# A nanobody against a Hahellaceae sulfurtransferase

The target was a sulfurtransferase from the bacterial family Hahellaceae, possibly a single domain of the full protein.

Target sequence: MARTEFPTDKEGFLRDTRDWSESVAHELARAGSIELDPPRLKLLVAARDYYDQYGQAPLARSFVRHCQQQDPAVSSMTLMQYFPPSSQAGSSIKQICRIAGLPKPPGCL

The site was largely helical. One side ran from the target's Arg18 and Asp19 through a short loop, Trp20 and Ser21, into a helix bearing Glu22, Ser23 and His26. Beside it lay a helix face carrying Pro38, Leu41, Lys42, Val45, Arg48, Asp49 and Asp52, with Gln69 and Gln70 on another helix.

The binder was a 115-residue nanobody that reached this site with all three CDR loops and part of its framework. Both chains are numbered sequentially, without an antibody numbering scheme.

Starting nanobody: QVQLQESGGGLVQAGGSLRLSCAASGSISGVILATWYRQAPGKQREWVATMTELGIILYASSVEGRFTLSRDNAKNTVYLQMNSLKPEDTAVYYCNLQLKSGRYWGQGTQVTVSS

Co-folded model of the target and the binder:
């Protein structure tokens, strides 16, 4: 299995969002012990759409509201289900932004 | 640099079908994401469906099971087959292609579903 090379910062965020692709997303997810499937990919695509529309990485509440416009069943529990928070991986939204190749969300460490 | 032209919209009765086409002026083999959006008067743009570069197709819950996204690389065209149409599907439908060079939009095609 060929490895894709792309520059990241110390926390695993892409240094250039233009390096993002589906194969890069799989590598970023695997680094956090996440296997991407269609529901998780859907959340990543939504996060990239948010960034393209608003010019900034989403916070959790804004992201849930964004997703609910097209999928009312999405909640904060949905994010936690697919991207479980932990001390190592961080919040669900931080993980989503990292794997979607977006900048770190404001106020999120 | 890439121009997109949507077609296939029109007036249709509820329960009917339409196939939208998004024809690109150049190769679509390098497309990272191919997306259809729609926008009804007075509403925000709504995501409808996306095809990823590896062929995974993702749908908004409101259209899943009724709409089918596909592509034909030989014709540089992305399609949205819309079945079991409802009045709430009435909108201008936009095609969007994301490449490394940027995002490209078509001018939209009107779909109107009458009861």
């Amino acid at each position: 299995m060929a490895r894709t090379e792309f520059p990241t910062d110390k926390e695993g965020f892409l240094r250039d969002t233009r390096d993002w692709s589906e194969s890069v997303a799989h590598e970023l997810a695997r680094a956090g012990s996440i296997e991407l499937d269609p529901p998780r990919l859907k959340l990543l695509v939504a996060a990239r759409d948010y960034y393209d529309q608003y010019g900034q990485a989403p916070l959790a509440r804004s992201f849930v509201r964004h997703c609910q416009q097209q999928d009312p069943a999405v909640s904060s529990m949905t994010l936690m289900q697919y991207f479980p928070p932990s001390s190592q991986a961080g919040s669900s939204i931080k993980q989503i932004c990292r794997i979607a190749g977006l900048p770190k969300p404001p106020g999120c460490l | 640099q890439v121009q997109l032209q949507e077609s296939g919209g029109g007036l249709v009765q509820a329960g009917g079908s339409l196939r939208l086409s998004c024809a690109a002026s150049g190769s679509i083999s390098g497309v990272i994401l191919a997306t259809w959006y729609r926008q009804a008067p007075g509403k925000q743009r709504e995501w409808v469906a996306t095809m990823t570069e590896l062929g995974i197709i993702l749908y908004a819950s409101s259209v899943e099971g009724r709409f089918t996204l596909s592509r034909d690389n030989a014709k540089n065209t992305v399609y949205l087959q819309m079945n079991s149409l409802k009045p709430e599907d009435t909108a201008v439908y936009y095609c969007n292609l994301q490449l490394k060079s940027g995002r490209y939009w078509g001018q939209g095609t009107q779909v109107t579903v009458s009861s």

All structures and changes in binding described here were computed, and none was checked by experiment. Each trial made one swap in the nanobody and was compared with the baseline, the best design up to that point.

## CDR2 along the helix face and around Glu22

Trial 1 made the CDR2 swap L58R, and its predicted affinity fell far below the baseline's. Leu58 had rested against the target's Pro38, Leu41, Lys42 and Val45. The variant could not be placed reliably, so its contacts were unknown. A long cationic side chain probably suited neither this greasy patch nor the nearby charge of Lys42.

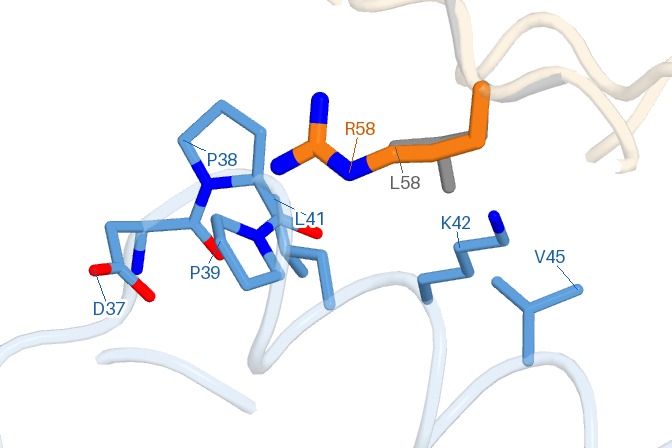
L58R laid onto the earlier design's pose near target Pro38, Leu41, Lys42 and Val45, with the old side chain gray, the new one orange and target residues blue. Here and below, any dashes link polar atoms that lie close in one sampled model; the text counts only contacts that most of the models share.

In trial 2, the CDR2 swap L54K left the modelled interaction essentially undisturbed. Like leucine, lysine lay against the target's Glu22 and hydrogen-bonded to it through the nanobody backbone, which needs no particular side chain. An added hydrogen bond to target Ser23 brought no clear benefit, and Leu54 stayed.

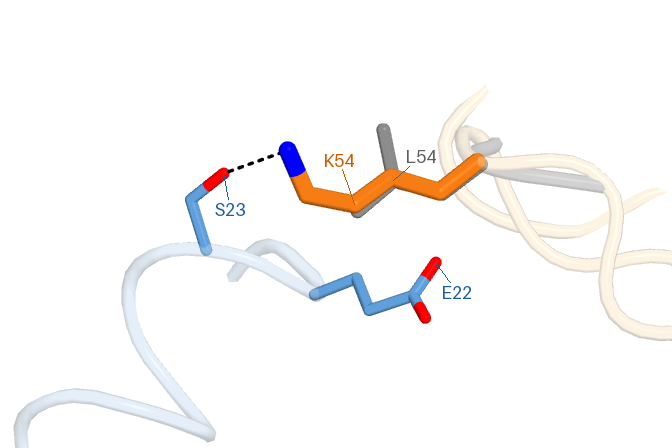
L54K beside target Glu22 and Ser23.

Trial 3 tested E53L, one position earlier, and the predicted effect was weaker binding. Glu53 had fitted against the target's Ser21 and Glu22 and hydrogen-bonded to the Glu22 backbone, whereas leucine only grazed Glu22. Backbone NH groups at the start of a helix lack their usual partners, and a carboxylate can satisfy them as a hydrocarbon cannot. That probably explained the loss.

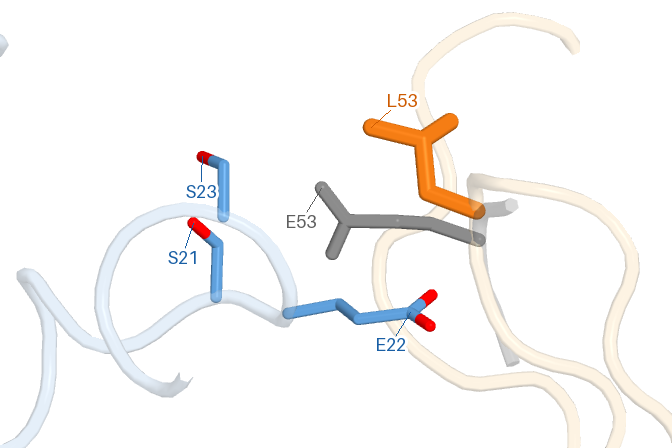
E53L near target Ser21, Glu22 and Ser23.

After E53D in trial 4, computed binding was stronger, and this design became the baseline. Aspartate kept glutamate's contacts with target Ser21 and Glu22, including the backbone hydrogen bond, despite sitting close to Glu22's negative charge.

Elsewhere, the nanobody's Leu54 reached Ser23, Ile56 moved from Leu41 to Glu22, and Lys100 formed a salt bridge with Asp19. Hydrogen bonds from the Leu54 backbone to target Glu22 and from Ser61 to the target's Gln70 backbone disappeared. The shorter acid may have helped by reseating the nanobody, though no single contact clearly accounted for the gain.

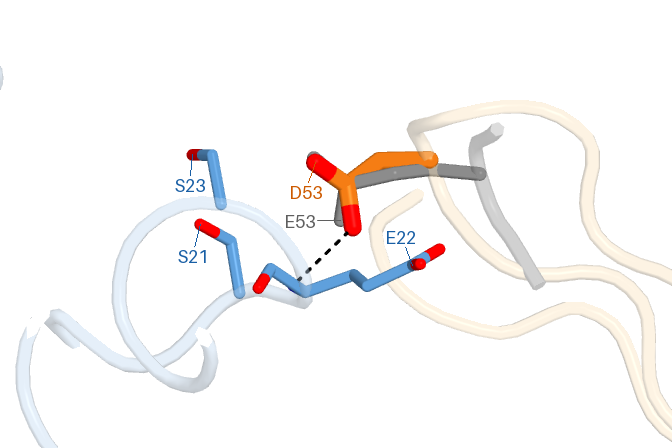
E53D near target Ser21, Glu22 and Ser23.

## The Trp20 patch and its acidic surroundings

In trial 5, the affinity predicted for the CDR1 swap L33F trailed the baseline's. Leu33 had leaned on the target's Trp20, and phenylalanine touched Val45 as well. The nanobody's Arg45 gained a salt bridge to target Asp52, but CDR2 slid back toward its starting arrangement: Asp53 left Ser21, Leu54 left Ser23, and Ile56 returned to Leu41. The larger ring may have shifted the fit at a cost greater than its extra packing repaid.

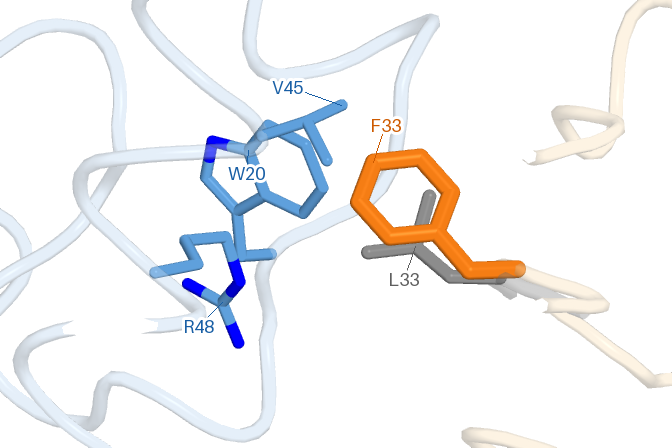
L33F among target Trp20, Val45 and Arg48.

Trial 6 introduced D53F, which severely undermined the modelled interaction. Aspartate's backbone hydrogen bond and close fit at target Ser21 and Glu22 gave way to a glancing contact with Glu22. The nanobody's Leu54 and Ile56 again reverted, and Leu58 lost target Lys42. As with leucine here, the likely problem was a side chain unable to accept the hydrogen bond, perhaps compounded by bulk.

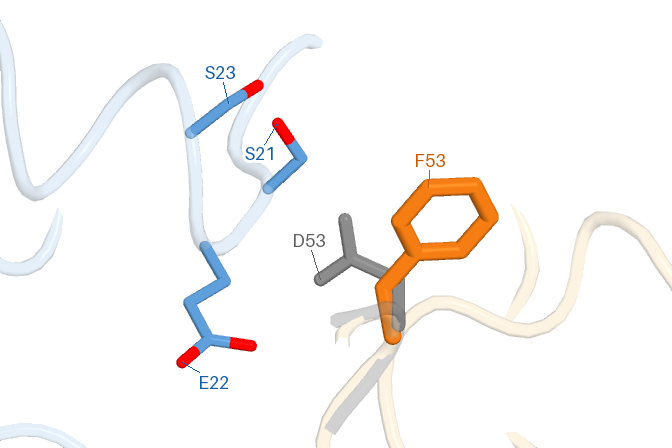
D53F near target Ser21, Glu22 and Ser23.

Trial 7 made R103Y in CDR3, and predicted binding became neither stronger nor weaker. Arg103 had both lain against the target's Asp52 and formed a salt bridge with it, while tyrosine kept only the packing. The nanobody's Ile56 gained Leu41 and Leu58 lost Lys42. The salt bridge appeared dispensable, perhaps because water competes well for exposed charges. Arg103 was retained.

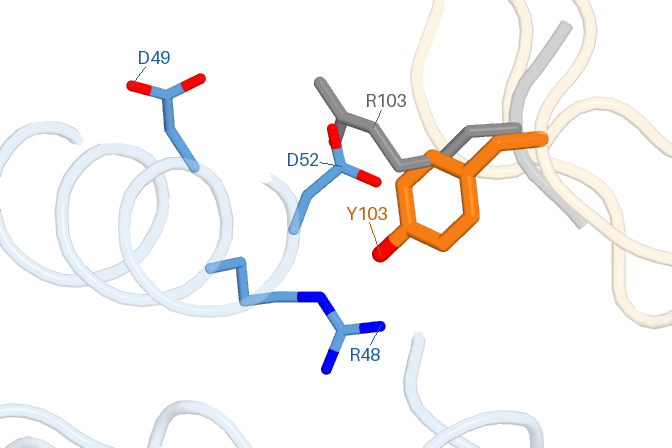
R103Y beside target Arg48, Asp49 and Asp52.

With the CDR2 swap I56T in trial 8, computed binding was stronger, and the baseline now carried both E53D and I56T. Isoleucine had simply pressed against the target's Glu22, whereas threonine hydrogen-bonded to it. Both side chains branch at the beta carbon, but threonine offers a hydroxyl, which was plausibly a better neighbor for an acidic residue.

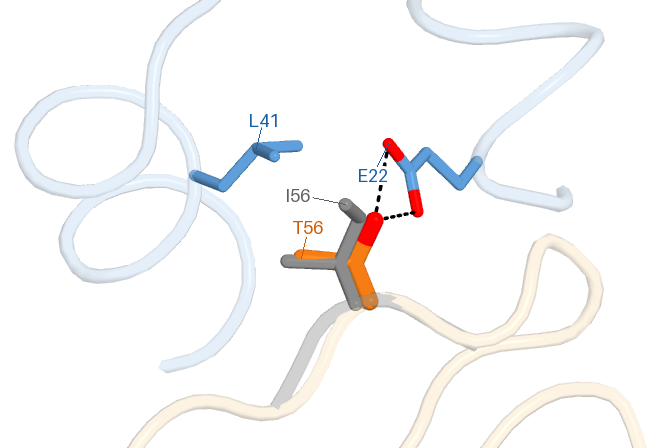
I56T with target Glu22 and Leu41.

Trial 9 tested I32D in CDR1, and its predicted affinity roughly equalled the baseline's. Ile32 had touched the target's Trp20 and Ser21, while aspartate touched only Ser21. The nanobody gained hydrogen bonds from Gln44 to Tyr54 and from Asp53 to Ser21, along with Trp47 packing on Val45. It lost the Tyr37 hydrogen bond to Asp49 and the Lys100 salt bridge to Asp19. These changes may have offset one another, and Ile32 stayed.

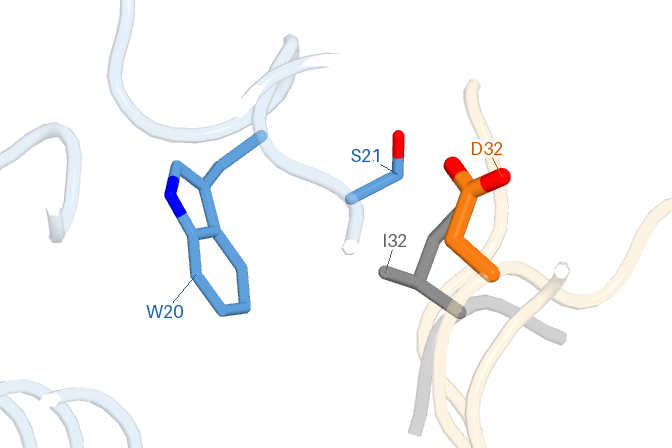
I32D beside target Trp20 and Ser21.

In trial 10, D53E restored the original glutamate and left the modelled interaction about as strong as before. Asp53 by then also hydrogen-bonded to target Ser23. Glutamate bonded to Ser21, Ser23 and the backbones of Glu22 and Ser23, while the nanobody's Trp47 lost a backbone hydrogen bond to target Gln70. With Thr56 present, either acid served, suggesting that aspartate's earlier advantage depended on its surroundings. The baseline kept Asp53.

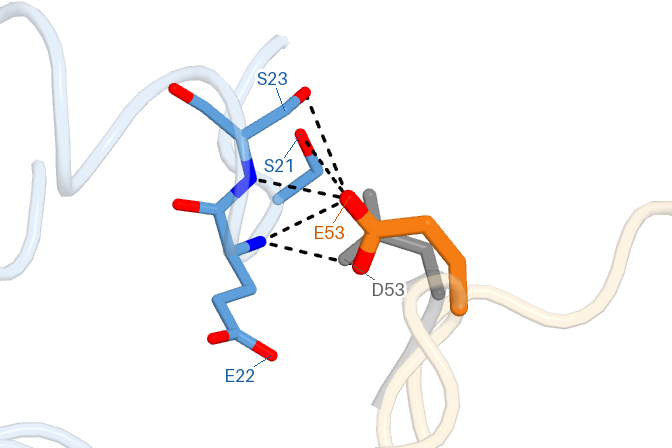
D53E near target Ser21, Glu22 and Ser23.

## CDR3 opposite Asp52

Trial 11 made R103E, and the predicted effect was much weaker binding. Arginine had paired with the target's Asp52, but the glutamate variant yielded no dependable model of the complex. Since neutral tyrosine had been tolerated, loss of the salt bridge alone was an unlikely cause. Repulsion from target Asp52 and nearby Asp49 was more plausible.

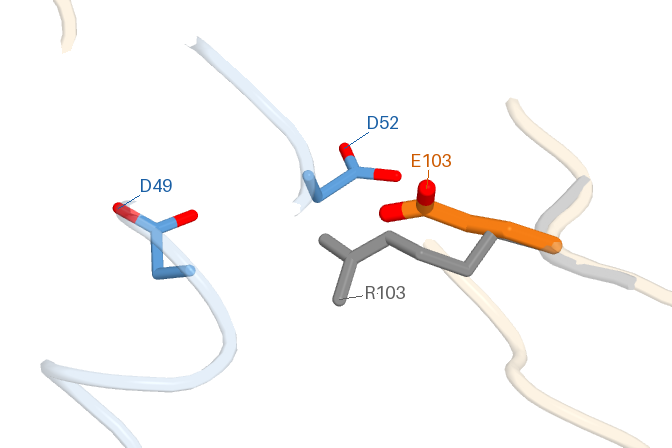
R103E laid onto the earlier design's pose, beside target Asp49 and Asp52.

After R103K in trial 12, computed binding was about the same. Lysine reproduced both arginine's packing and its salt bridge with target Asp52, so arginine's particular shape seemed unnecessary. The baseline kept Arg103.

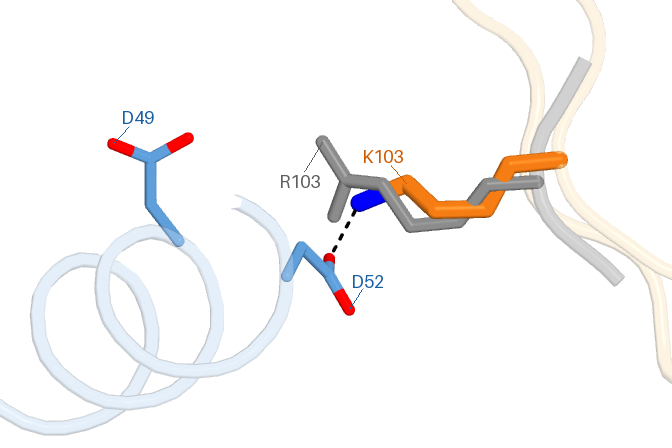
R103K beside target Asp49 and Asp52.

## The helix face and the stretch from Arg18 to His26

Trial 13 repeated L54K, now alongside Asp53 and Thr56, and the predicted affinity again matched the baseline's. Lysine lay against the target's Glu22 and Ser23 as leucine had, and the nanobody's Thr50 picked up target Val45. No salt bridge formed with Glu22, which may be why the added charge earned nothing. Leu54 stayed.

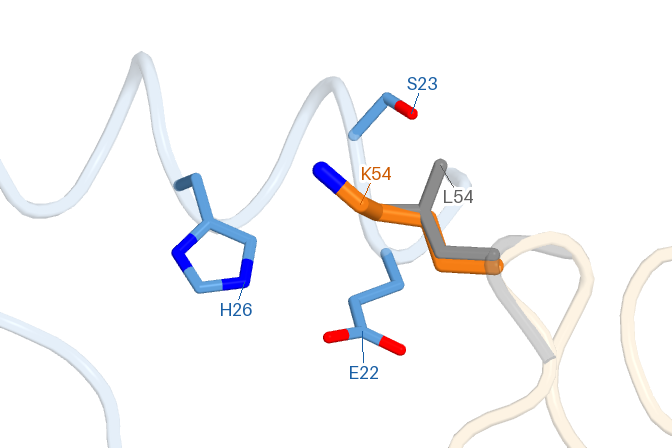
L54K near target Glu22, Ser23 and His26.

In trial 14, L58Y undermined the modelled interaction. Leucine had covered the target's Pro38, Leu41 and Lys42, while tyrosine exchanged Pro38 for Val45. The neighboring nanobody residue, Tyr59, lost its backbone hydrogen bond to Lys42. The rigid ring probably needed more room than the patch offered and displaced the adjoining backbone.

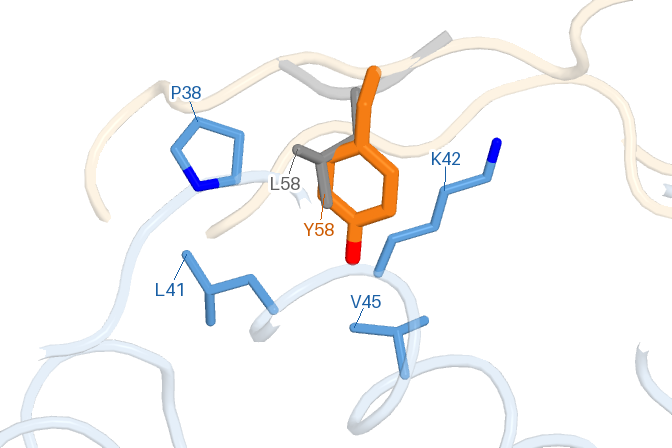
L58Y against target Pro38, Leu41, Lys42 and Val45.

Trial 15 tested L54M, with no appreciable effect on predicted binding. Methionine preserved leucine's contacts with target Glu22 and Ser23 and extended to His26. A flexible side chain brushing the edge of the site probably buried too little to matter, and the swap was not kept.

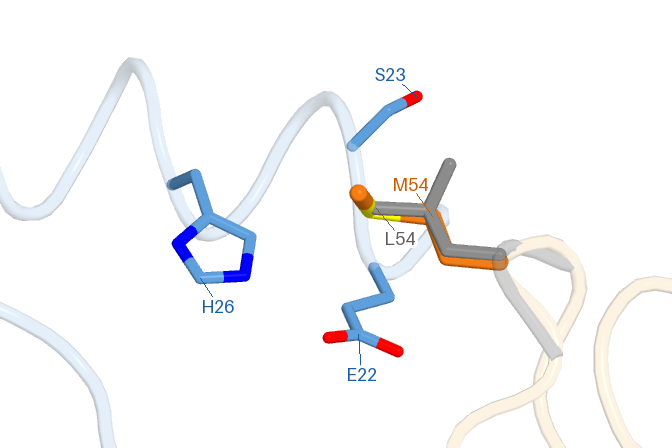
L54M near target Glu22, Ser23 and His26.

After the CDR3 swap K100Q in trial 16, computed binding was essentially the same. Lysine's salt bridge with the target's Asp19 became a hydrogen bond from glutamine. A neutral donor appeared to serve about as well as a charge, and Lys100 remained.

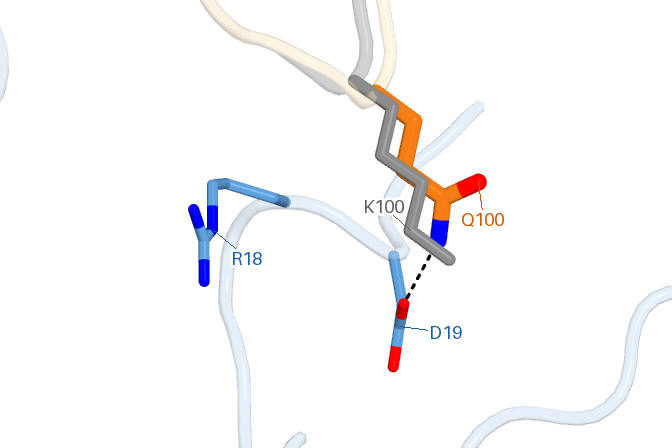
K100Q beside target Arg18 and Asp19.

In trial 17, the affinity predicted for L54R was level with the baseline's. Arginine rested on target Glu22 and Ser23 just as leucine had, without forming a salt bridge. Every residue tried here had a hydrocarbon stem, which may have been all this contact needed. Leu54 was retained.

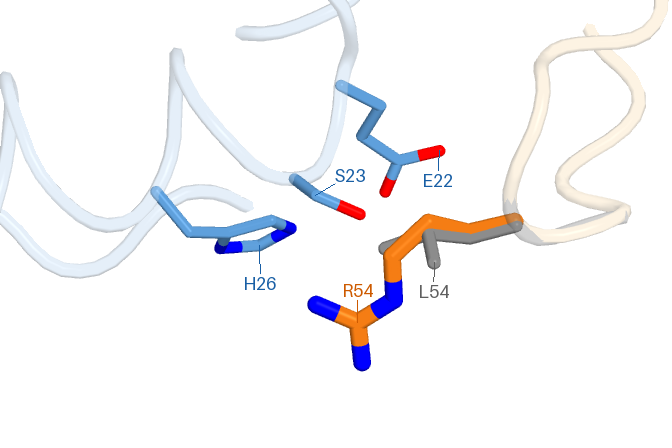
L54R near target Glu22, Ser23 and His26.

Trial 18 introduced I32R, and the modelled interaction was largely undisturbed. Arginine kept isoleucine's contact with target Ser21, gave up Trp20 and hydrogen-bonded to the backbone of target Arg18. The nanobody's Asp53 added hydrogen bonds to Ser21 and the Ser23 backbone. With both charges tolerated, position 32 seemed to contribute little through Trp20, and Ile32 stayed.

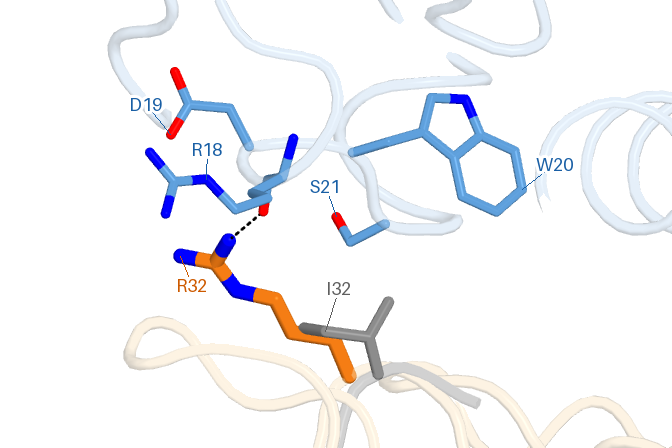
I32R beside target Arg18, Asp19, Trp20 and Ser21.

Trial 19 made L58V, and predicted binding was neither stronger nor weaker. Valine kept target Lys42 and gained Val45, but lost leucine's contacts with Pro38 and Leu41. The nanobody's Trp47 and Thr50 closed onto Val45 and Thr56 reached Leu41, while Trp47 lost its backbone bond to Gln70 and Leu54 left Ser23. Neighbors apparently could compensate for a smaller aliphatic residue. The baseline kept Leu58.

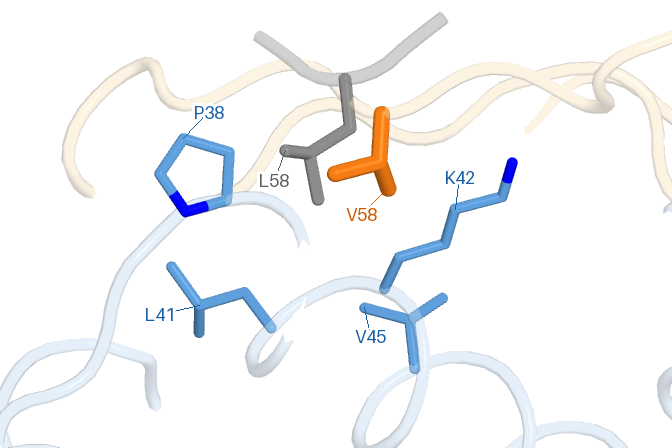
L58V against target Pro38, Leu41, Lys42 and Val45.

## The resulting complex

The best design was the one from trial 8, carrying E53D and I56T. Its predicted binding was far stronger than the starting nanobody's, and its interface was modelled with confidence.

Final nanobody: QVQLQESGGGLVQAGGSLRLSCAASGSISGVILATWYRQAPGKQREWVATMTDLGTILYASSVEGRFTLSRDNAKNTVYLQMNSLKPEDTAVYYCNLQLKSGRYWGQGTQVTVSS

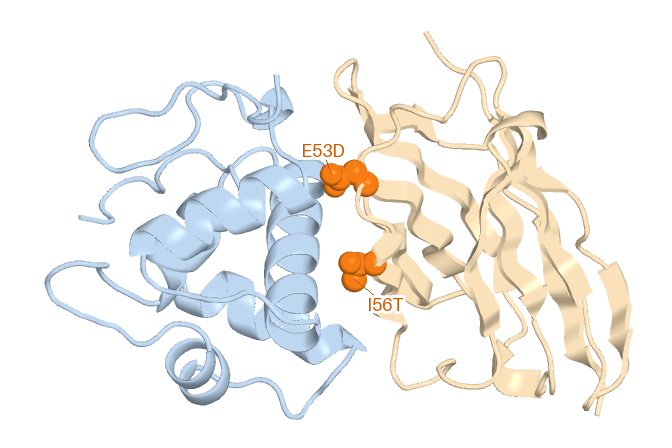
The whole final complex, with the target pale blue, the nanobody pale orange and the side chains that differ from the start as orange spheres.

## What the predictions favored for this target

CDR2 carried much of the interface. The predictions favored an acid at nanobody position 53 to hydrogen-bond with the target's Glu22 backbone, with aspartate and glutamate comparable once Thr56 was present. At position 56 they favored threonine's hydroxyl over isoleucine, facing Glu22. Position 58 called for a compact aliphatic residue, leucine or valine, on the patch around target Lys42, and position 33 did better with leucine than phenylalanine against target Trp20.

Nanobody positions 32, 54 and 100 accepted every swap tried, and 103 accepted arginine, lysine or tyrosine opposite target Asp52. The contacts made by the nanobody's Tyr37, Gln44, Glu46, Trp47, Thr52 and Tyr59 were never tested by direct swaps.

Extra contacts alone did not ensure better predicted binding. The choices to avoid were hydrophobic residues at 53, bulky or cationic ones at 58, a large ring at 33 and a negative charge at 103.